User: The target is a bacterial BON domain-containing protein: MVVGGAAGGGYYVGKDQRSVGQISDDTAITARINSHYLRDPDIKSRDIDVDTYQGVVTLHGTVPSTQALGRAIAIAKATKGVKQVVSKLSVAPGQ

My starting design is this nanobody: QVQLVESGGGLVQPGGRLRLSCAASGFTGIIYYDQWYRQSPGTERELVAAISLDGSYTDYGDSVKGRFTISRDNAKTTVYLEMNSLKPEDTATYYCSAWADNVDYWGRGTQVTVSS

Modelled complex:
Amino acid sequence: MVVGGAAGGGYYVGKDQRSVGQISDDTAITARINSHYLRDPDIKSRDIDVDTYQGVVTLHGTVPSTQALGRAIAIAKATKGVKQVVSKLSVAPGQ
Amino acid sequence: QVQLVESGGGLVQPGGRLRLSCAASGFTGIIYYDQWYRQSPGTERELVAAISLDGSYTDYGDSVKGRFTISRDNAKTTVYLEMNSLKPEDTATYYCSAWADNVDYWGRGTQVTVSS
Repeated sequence: MVVGGAAGGGYYVGKDQRSVGQISDDTAITARINSHYLRDPDIKSRDIDVDTYQGVVTLHGTVPSTQALGRAIAIAKATKGVKQVVSKLSVAPGQ
Repeated sequence: QVQLVESGGGLVQPGGRLRLSCAASGFTGIIYYDQWYRQSPGTERELVAAISLDGSYTDYGDSVKGRFTISRDNAKTTVYLEMNSLKPEDTATYYCSAWADNVDYWGRGTQVTVSS
């Protein structure tokens, strides 16, 4: 809960500054990206966690190759409403 | 020094063809995603085409679909835009973009003018 929060308190963690409309838009972005990953033959969507906040998409998890990493980034960047993609994906061959 | 350099722009008649090139140099990381954008005076920048590292994912703006083709040559670190059946509304400055190390890089642009 206070993971990644400010030292000594974690007053931020769990406090969302977005409007209801922005939360809805971000949720839709996440759903669209996950749907694209699910349908992609070279991406295991269950190995990627997608988080969207104010149009900024962060990707966590693993992909089997640099080619798959490139595809995951391309799909996220091409999704409507995405302003920026931050990859925290790692390449784990043999998945 | 990271650099993207567009070339191949120019003046062409309606119905004509052009091939744009975007040469990348100075990158130390892998370029996972490339795009072409265009912008006319008084308008917002518009996605034209996009391609992933191995070319397995491509996307096109609705107004250019079927007429333009994006491709890449990783040995030359170069991305191309083949533009066919050009129309006056394709007149714009065309920019290439590359995504590497969680950063979007942009070229300076090349002018395409479609006019009689």

How does it sit on the target?

Model: Every structure and binding effect here is a computational prediction, not a measurement. Numbering is sequential along each chain, with no antibody scheme.

The nanobody covers a helix and a neighbouring strand. In CDR1, Tyr32 rests on target Thr66, Leu69 and Gly70, and Tyr33 on target Ala74 and Lys77. CDR2 lies along the same helix, with Ser56 hydrogen-bonded to target Arg71. In CDR3, Trp99 and Asn102 reach the strand, while Asp104 pairs with target Lys77.

User: Call the best design at each point the parent. Would ordering Asp104Ser give me a better binder than I have now?

Model: No, a far worse one is predicted. Binder Asp104 forms a salt bridge with target Lys77, and with serine the nanobody cannot be placed reliably. A short, neutral side chain probably leaves the lysine without its charge partner.

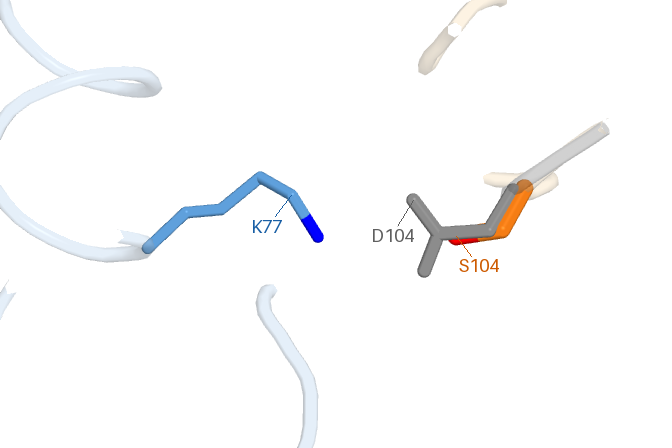
Asp104Ser overlaid on the parent's pose, with the old side chain gray, the new one orange and target Lys77 blue. These views use one predicted model apiece and draw its polar contacts as dashes; the text follows the consensus of the predictions, so the two can differ.

User: Does binding get worse or better with Tyr33Val plus Tyr57Phe?

Model: Far better, by prediction, and this becomes the parent. Binder Val33 keeps the tyrosine's contacts with target Ala74 and Lys77 and adds Ile73. Binder Phe57 keeps target Ala74, Ile75 and Ala78 and adds Arg71. Elsewhere, binder Gln35 gains a hydrogen bond to target Lys77, and binder Leu47 meets target Ala78. Smaller, less polar side chains may let the nanobody settle against this largely nonpolar helix face, though neither substitution can be credited alone.

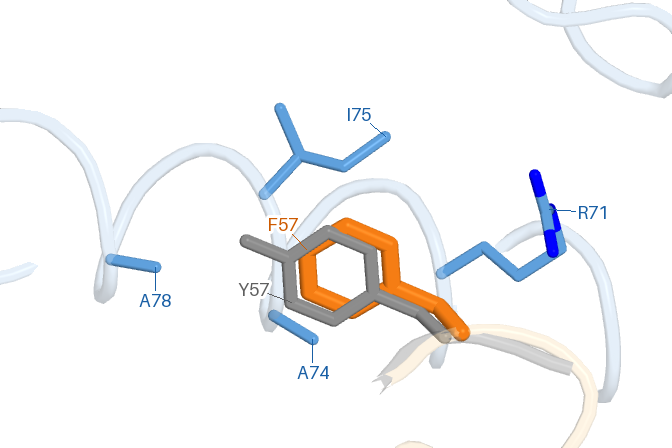
Tyr57Phe with target Arg71, Ala74, Ile75 and Ala78.

User: True or false: relative to the parent, Tyr32Trp would favor binding.

Model: False; it is predicted to disfavor binding strongly. Binder Tyr32 lies against target Thr66, Leu69 and Gly70, while the tryptophan design finds no dependable placement. Glycine leaves a shallow spot on a helix, which may fit one ring better than two fused rings.

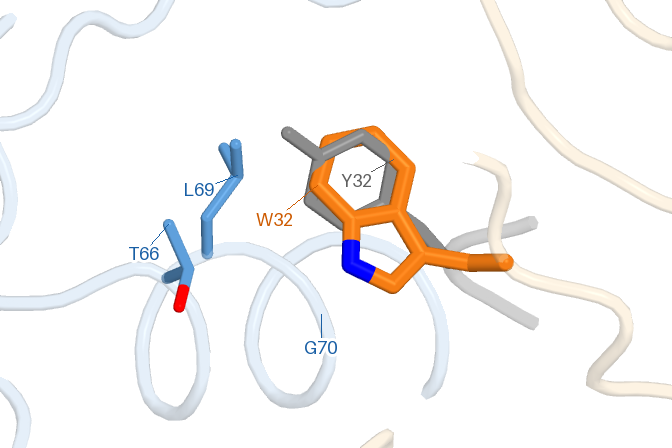
Tyr32Trp with target Thr66, Leu69 and Gly70.

User: Where does Tyr32Phe with Trp99Asn land relative to the parent?

Model: Far below it in predicted binding, with no trustworthy arrangement. In the parent, Trp99 touches target Ile73, Lys77 and Ser87 and hydrogen-bonds to the backbone of target Val85. Asparagine is probably too small to span helix and strand, but binder Tyr32 also loses its hydroxyl, so either change could be responsible.

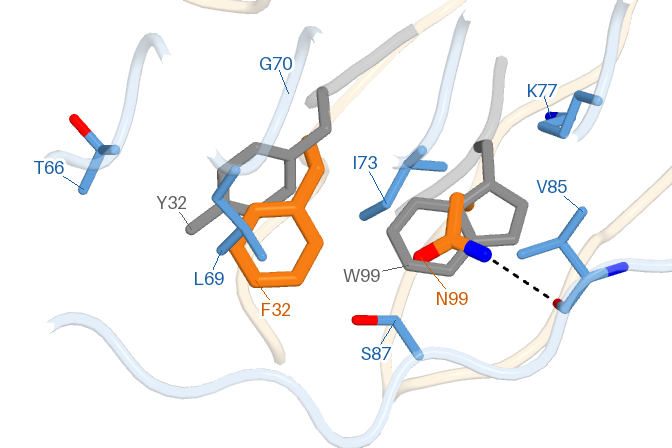
Trp99Asn and Tyr32Phe with target residues including Leu69, Ile73, Lys77 and Val85.

User: Would ordering Ser52Lys with Phe57Leu give me a better binder?

Model: No, a much worse one is expected, and its position is unresolved. Binder Ser52 only grazes target Gly70, Arg71 and Ala74. Lysine could crowd that space and repel the arginine, while leucine removes the ring that binder Phe57 lays along the helix.

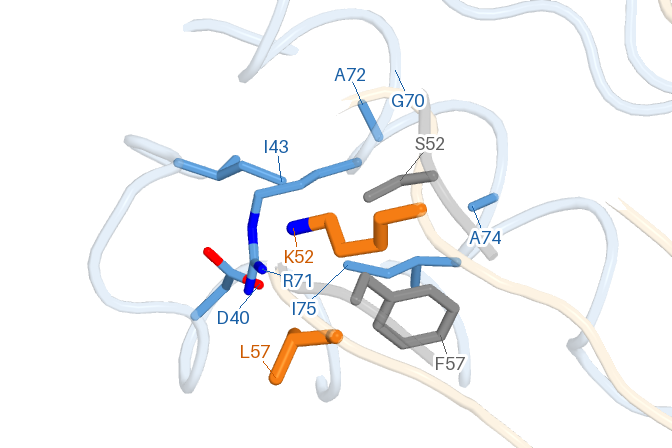
Ser52Lys and Phe57Leu overlaid on the parent's pose, near target Gly70, Arg71, Ala74 and Ile75.

User: Is binding worse or better with Asp54Leu plus Asp59Ser?

Model: Much worse, the prediction says. Binder Asp54 contacts target Gln67, and binder Asp59 target Ala78; without them, no convincing complex emerges. Losing negative charge may matter opposite a helix bearing arginine and lysine, although neither aspartate shows a salt bridge.

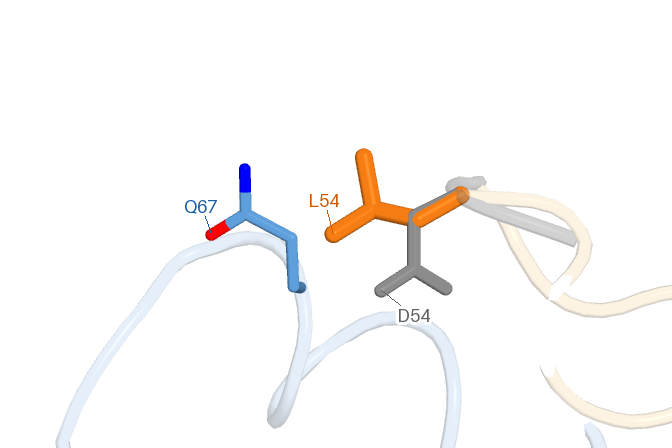
Asp54Leu overlaid on the parent's pose, with target Gln67.

User: True or false: Ser56Tyr with Phe57Ala would favor binding.

Model: False; modelled binding falls sharply, and the placement becomes uncertain. Binder Ser56 makes backbone and side-chain hydrogen bonds with target Arg71, and tyrosine's hydroxyl probably sits too far out to copy serine's. Alanine meanwhile removes most of binder Phe57's packing surface. Both losses could contribute.

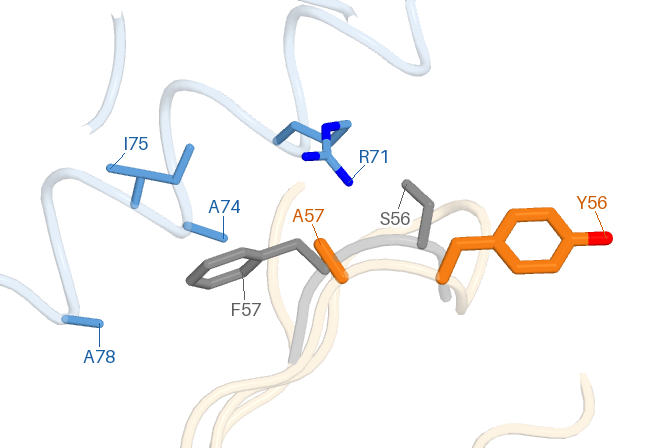
Phe57Ala and Ser56Tyr overlaid on the parent's pose, with target Arg71, Ala74, Ile75 and Ala78.

User: Where does Leu53Ile plus Phe57Asp land?

Model: Far below the parent, as computed, with no settled pose. Binder Leu53 touches target Thr66, and isoleucine changes its branching. Aspartate seems the harsher change, putting a charge where binder Phe57 meets nonpolar target Ala74, Ile75 and Ala78, but the effects are not separated.

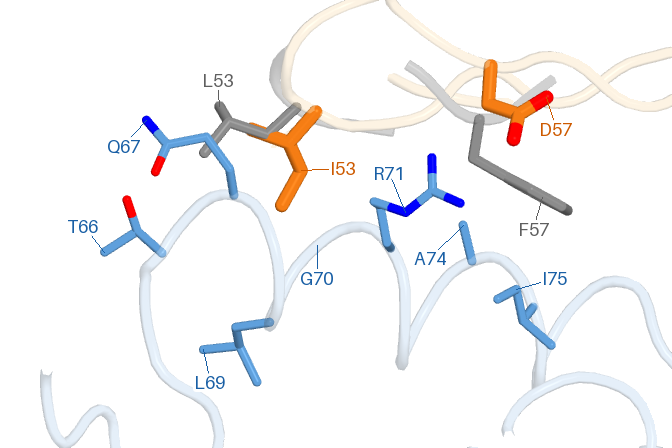
Phe57Asp and Leu53Ile overlaid on the parent's pose, near target Thr66, Arg71, Ala74 and Ile75.

User: Would ordering Val33Leu with Phe57Ile improve on my current binder?

Model: No, it is predicted to be far worse and cannot be positioned with confidence. Binder Val33 and Phe57 both meet the helix around target Ala74. The replacements remain hydrophobic, which suggests that shape matters: leucine may be too long, or isoleucine a poor stand-in for a flat ring.

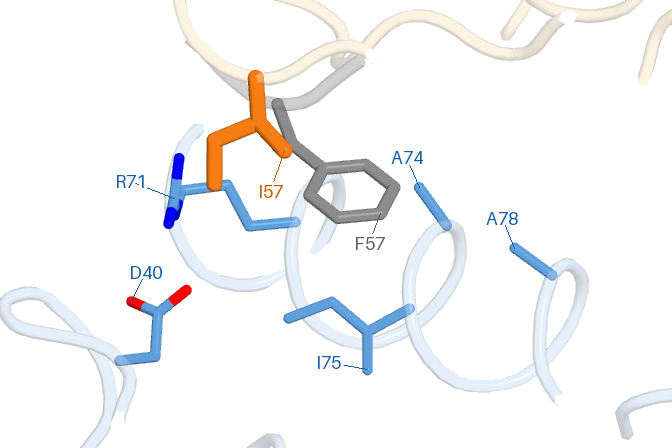
Phe57Ile overlaid on the parent's pose, near target Arg71, Ala74, Ile75 and Ala78.

User: Does binding get worse or better with Ser52Arg plus Trp99Ile?

Model: Far worse, by prediction, leaving no reliable contacts to inspect. Isoleucine cannot donate binder Trp99's side-chain hydrogen bond to target Val85, and arginine brings bulk and positive charge where binder Ser52 skirts target Arg71. Either could explain the drop.

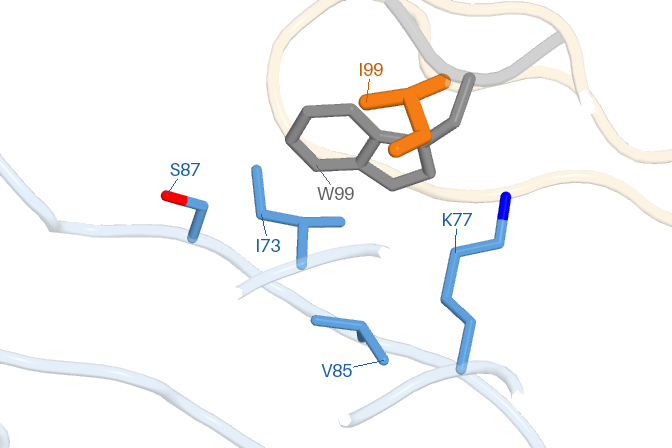
Trp99Ile with target Ile73, Lys77, Val85 and Ser87.

User: True or false: Tyr32Thr would favor binding.

Model: False; it is expected to disfavor binding heavily, and no clear pose emerges. Threonine keeps a hydroxyl but probably cannot cover target Thr66, Leu69 and Gly70 as the tyrosine ring does.

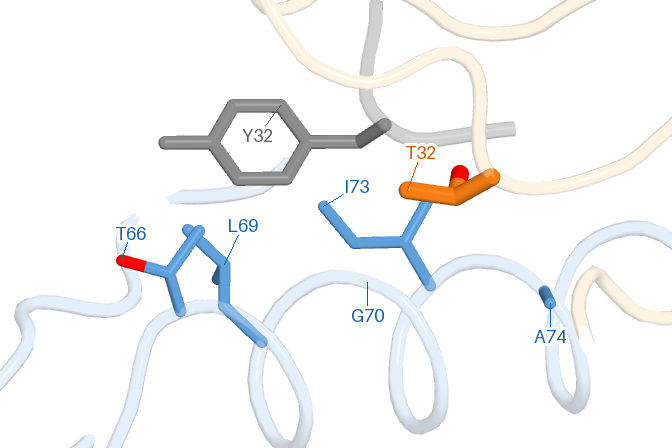
Tyr32Thr with target Thr66, Leu69, Gly70, Ile73 and Ala74.

User: Where does Phe57Leu alone land?

Model: Far below the parent in modelled binding. Binder Leu57 still reaches target Arg71, Ala74 and Ile75 but loses Ala78, and binder Tyr32 loses target Thr66. Hydrophobicity alone appears insufficient, and the broad aromatic face may help seat the whole nanobody.

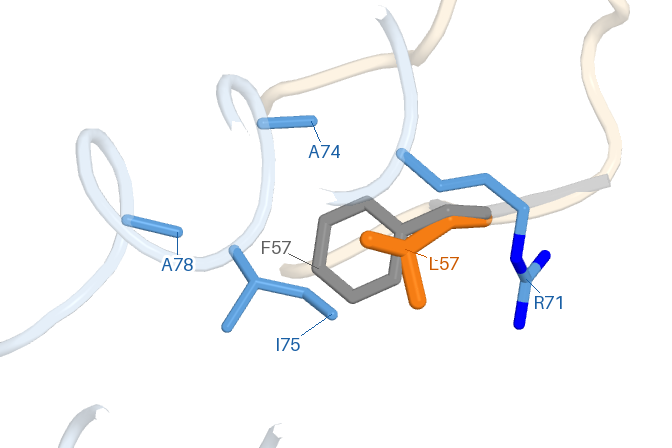
Phe57Leu with target Arg71, Ala74, Ile75 and Ala78.

User: Would ordering Asn102Tyr give me a better binder?

Model: No, a far worse one is predicted, with its placement in doubt. Binder Asn102 rests against target Val86 and hydrogen-bonds to the backbone of target Ser87. A bulky ring probably cannot reproduce that close polar contact with the strand.

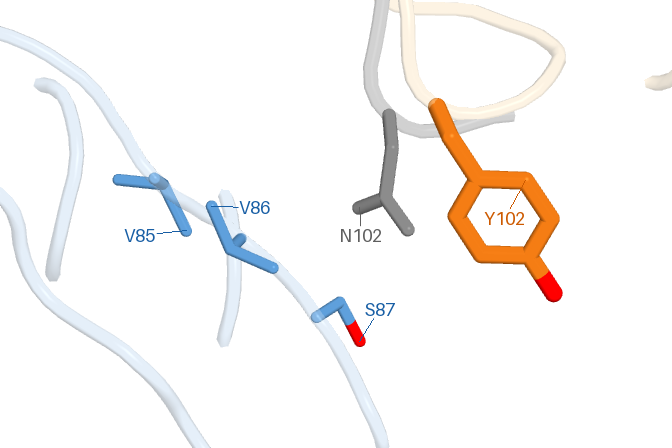
Asn102Tyr with target Val85, Val86 and Ser87.

User: Is binding worse or better with Tyr32His?

Model: Much worse, as computed, and the complex is poorly defined. Histidine is aromatic but smaller and more polar than tyrosine, so it may cover target Leu69 and Gly70 less well. With tryptophan and threonine also losing, this position seems to need a particular size and shape.

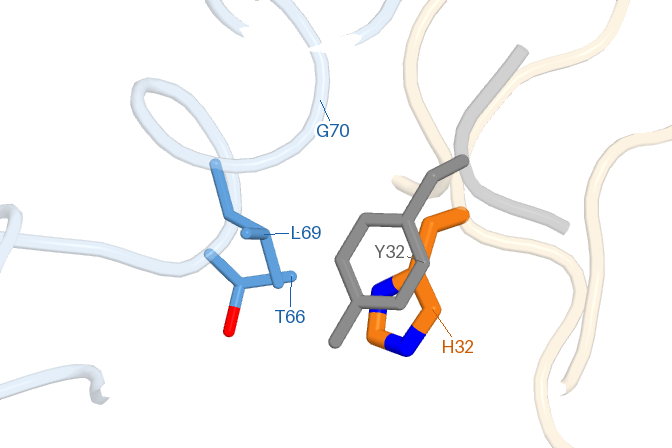
Tyr32His with target Thr66, Leu69 and Gly70.

User: True or false: Leu53Asn would favor binding.

Model: True; predicted binding improves, and this becomes the parent. Binder Leu53 leans on target Thr66, whereas asparagine only brushes target Thr66, Gln67 and Gly70. The contacts do not explain the gain, though a polar side chain may suit this polar end of the site.

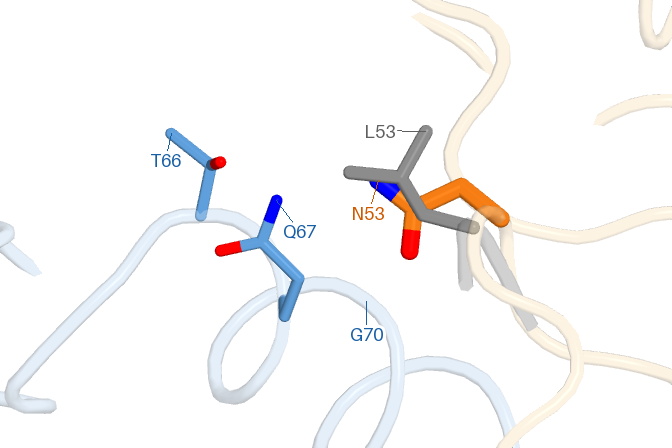
Leu53Asn with target Thr66, Gln67 and Gly70.

User: Where does Asn102Asp land relative to that parent?

Model: Below it in predicted binding. Aspartate keeps both the contact with target Val86 and the hydrogen bond to target Ser87's backbone, so the contacts offer no explanation. One possibility is the cost of partly burying a charge.

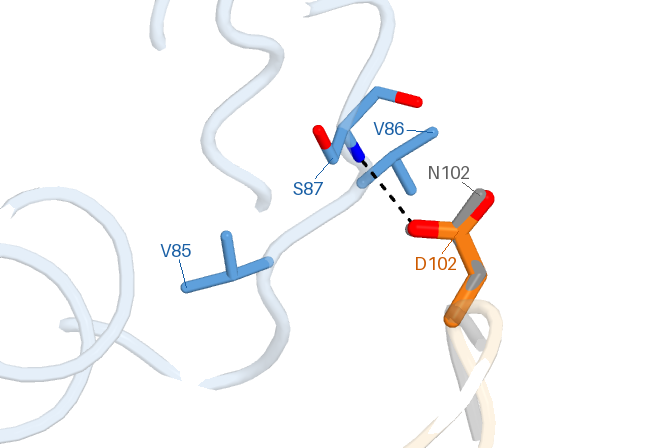
Asn102Asp with target Val85, Val86 and Ser87.

User: Would ordering Asp54Gln give me a better binder?

Model: No, a far worse one is expected, without a dependable pose. Binder Asp54 sits against target Gln67. Glutamine stays polar but is longer and neutral, so length or charge may matter, though that contact alone hardly explains so large a loss.

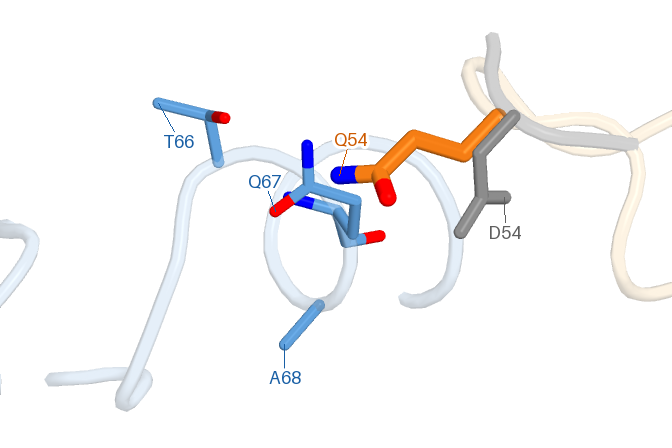
Asp54Gln overlaid on the parent's pose, with target Thr66, Gln67 and Ala68.

User: Which design is best overall, and what does this target want?

Model: The best carries Tyr33Val, Leu53Asn and Tyr57Phe and is predicted to bind far better than the start, with a confidently modelled interface: QVQLVESGGGLVQPGGRLRLSCAASGFTGIIYVDQWYRQSPGTERELVAAISNDGSFTDYGDSVKGRFTISRDNAKTTVYLEMNSLKPEDTATYYCSAWADNVDYWGRGTQVTVSS

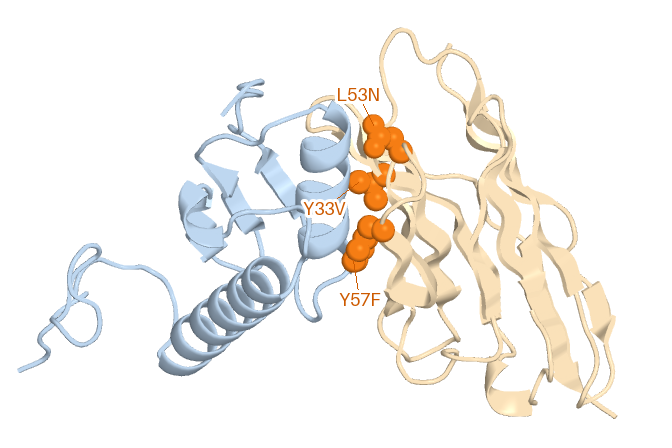
The final complex, with the target pale blue, the binder pale orange and the side chains that differ from the start as orange spheres.

The predictions favor a closely fitted nonpolar core on the helix: binder Tyr32 over target Leu69 and Gly70, compact Val33 over target Ile73 and Ala74, and aromatic Phe57 along target Arg71, Ala74 and Ile75. Binder Trp99 spans helix and strand, although it is never substituted alone.

Around that core, they favor specific polar partners: binder Asp104 for target Lys77, Ser56 for target Arg71, Asp54 beside target Gln67, and neutral Asn102 for the backbone of target Ser87. Asparagine is preferred to leucine at binder position 53.

On the binder, they argue against replacing Tyr32, losing the ring at 57, neutralizing Asp54 or Asp104, and adding bulk or negative charge at 102. Long, positive side chains at 52 also look unfavorable, though that evidence comes only from paired substitutions.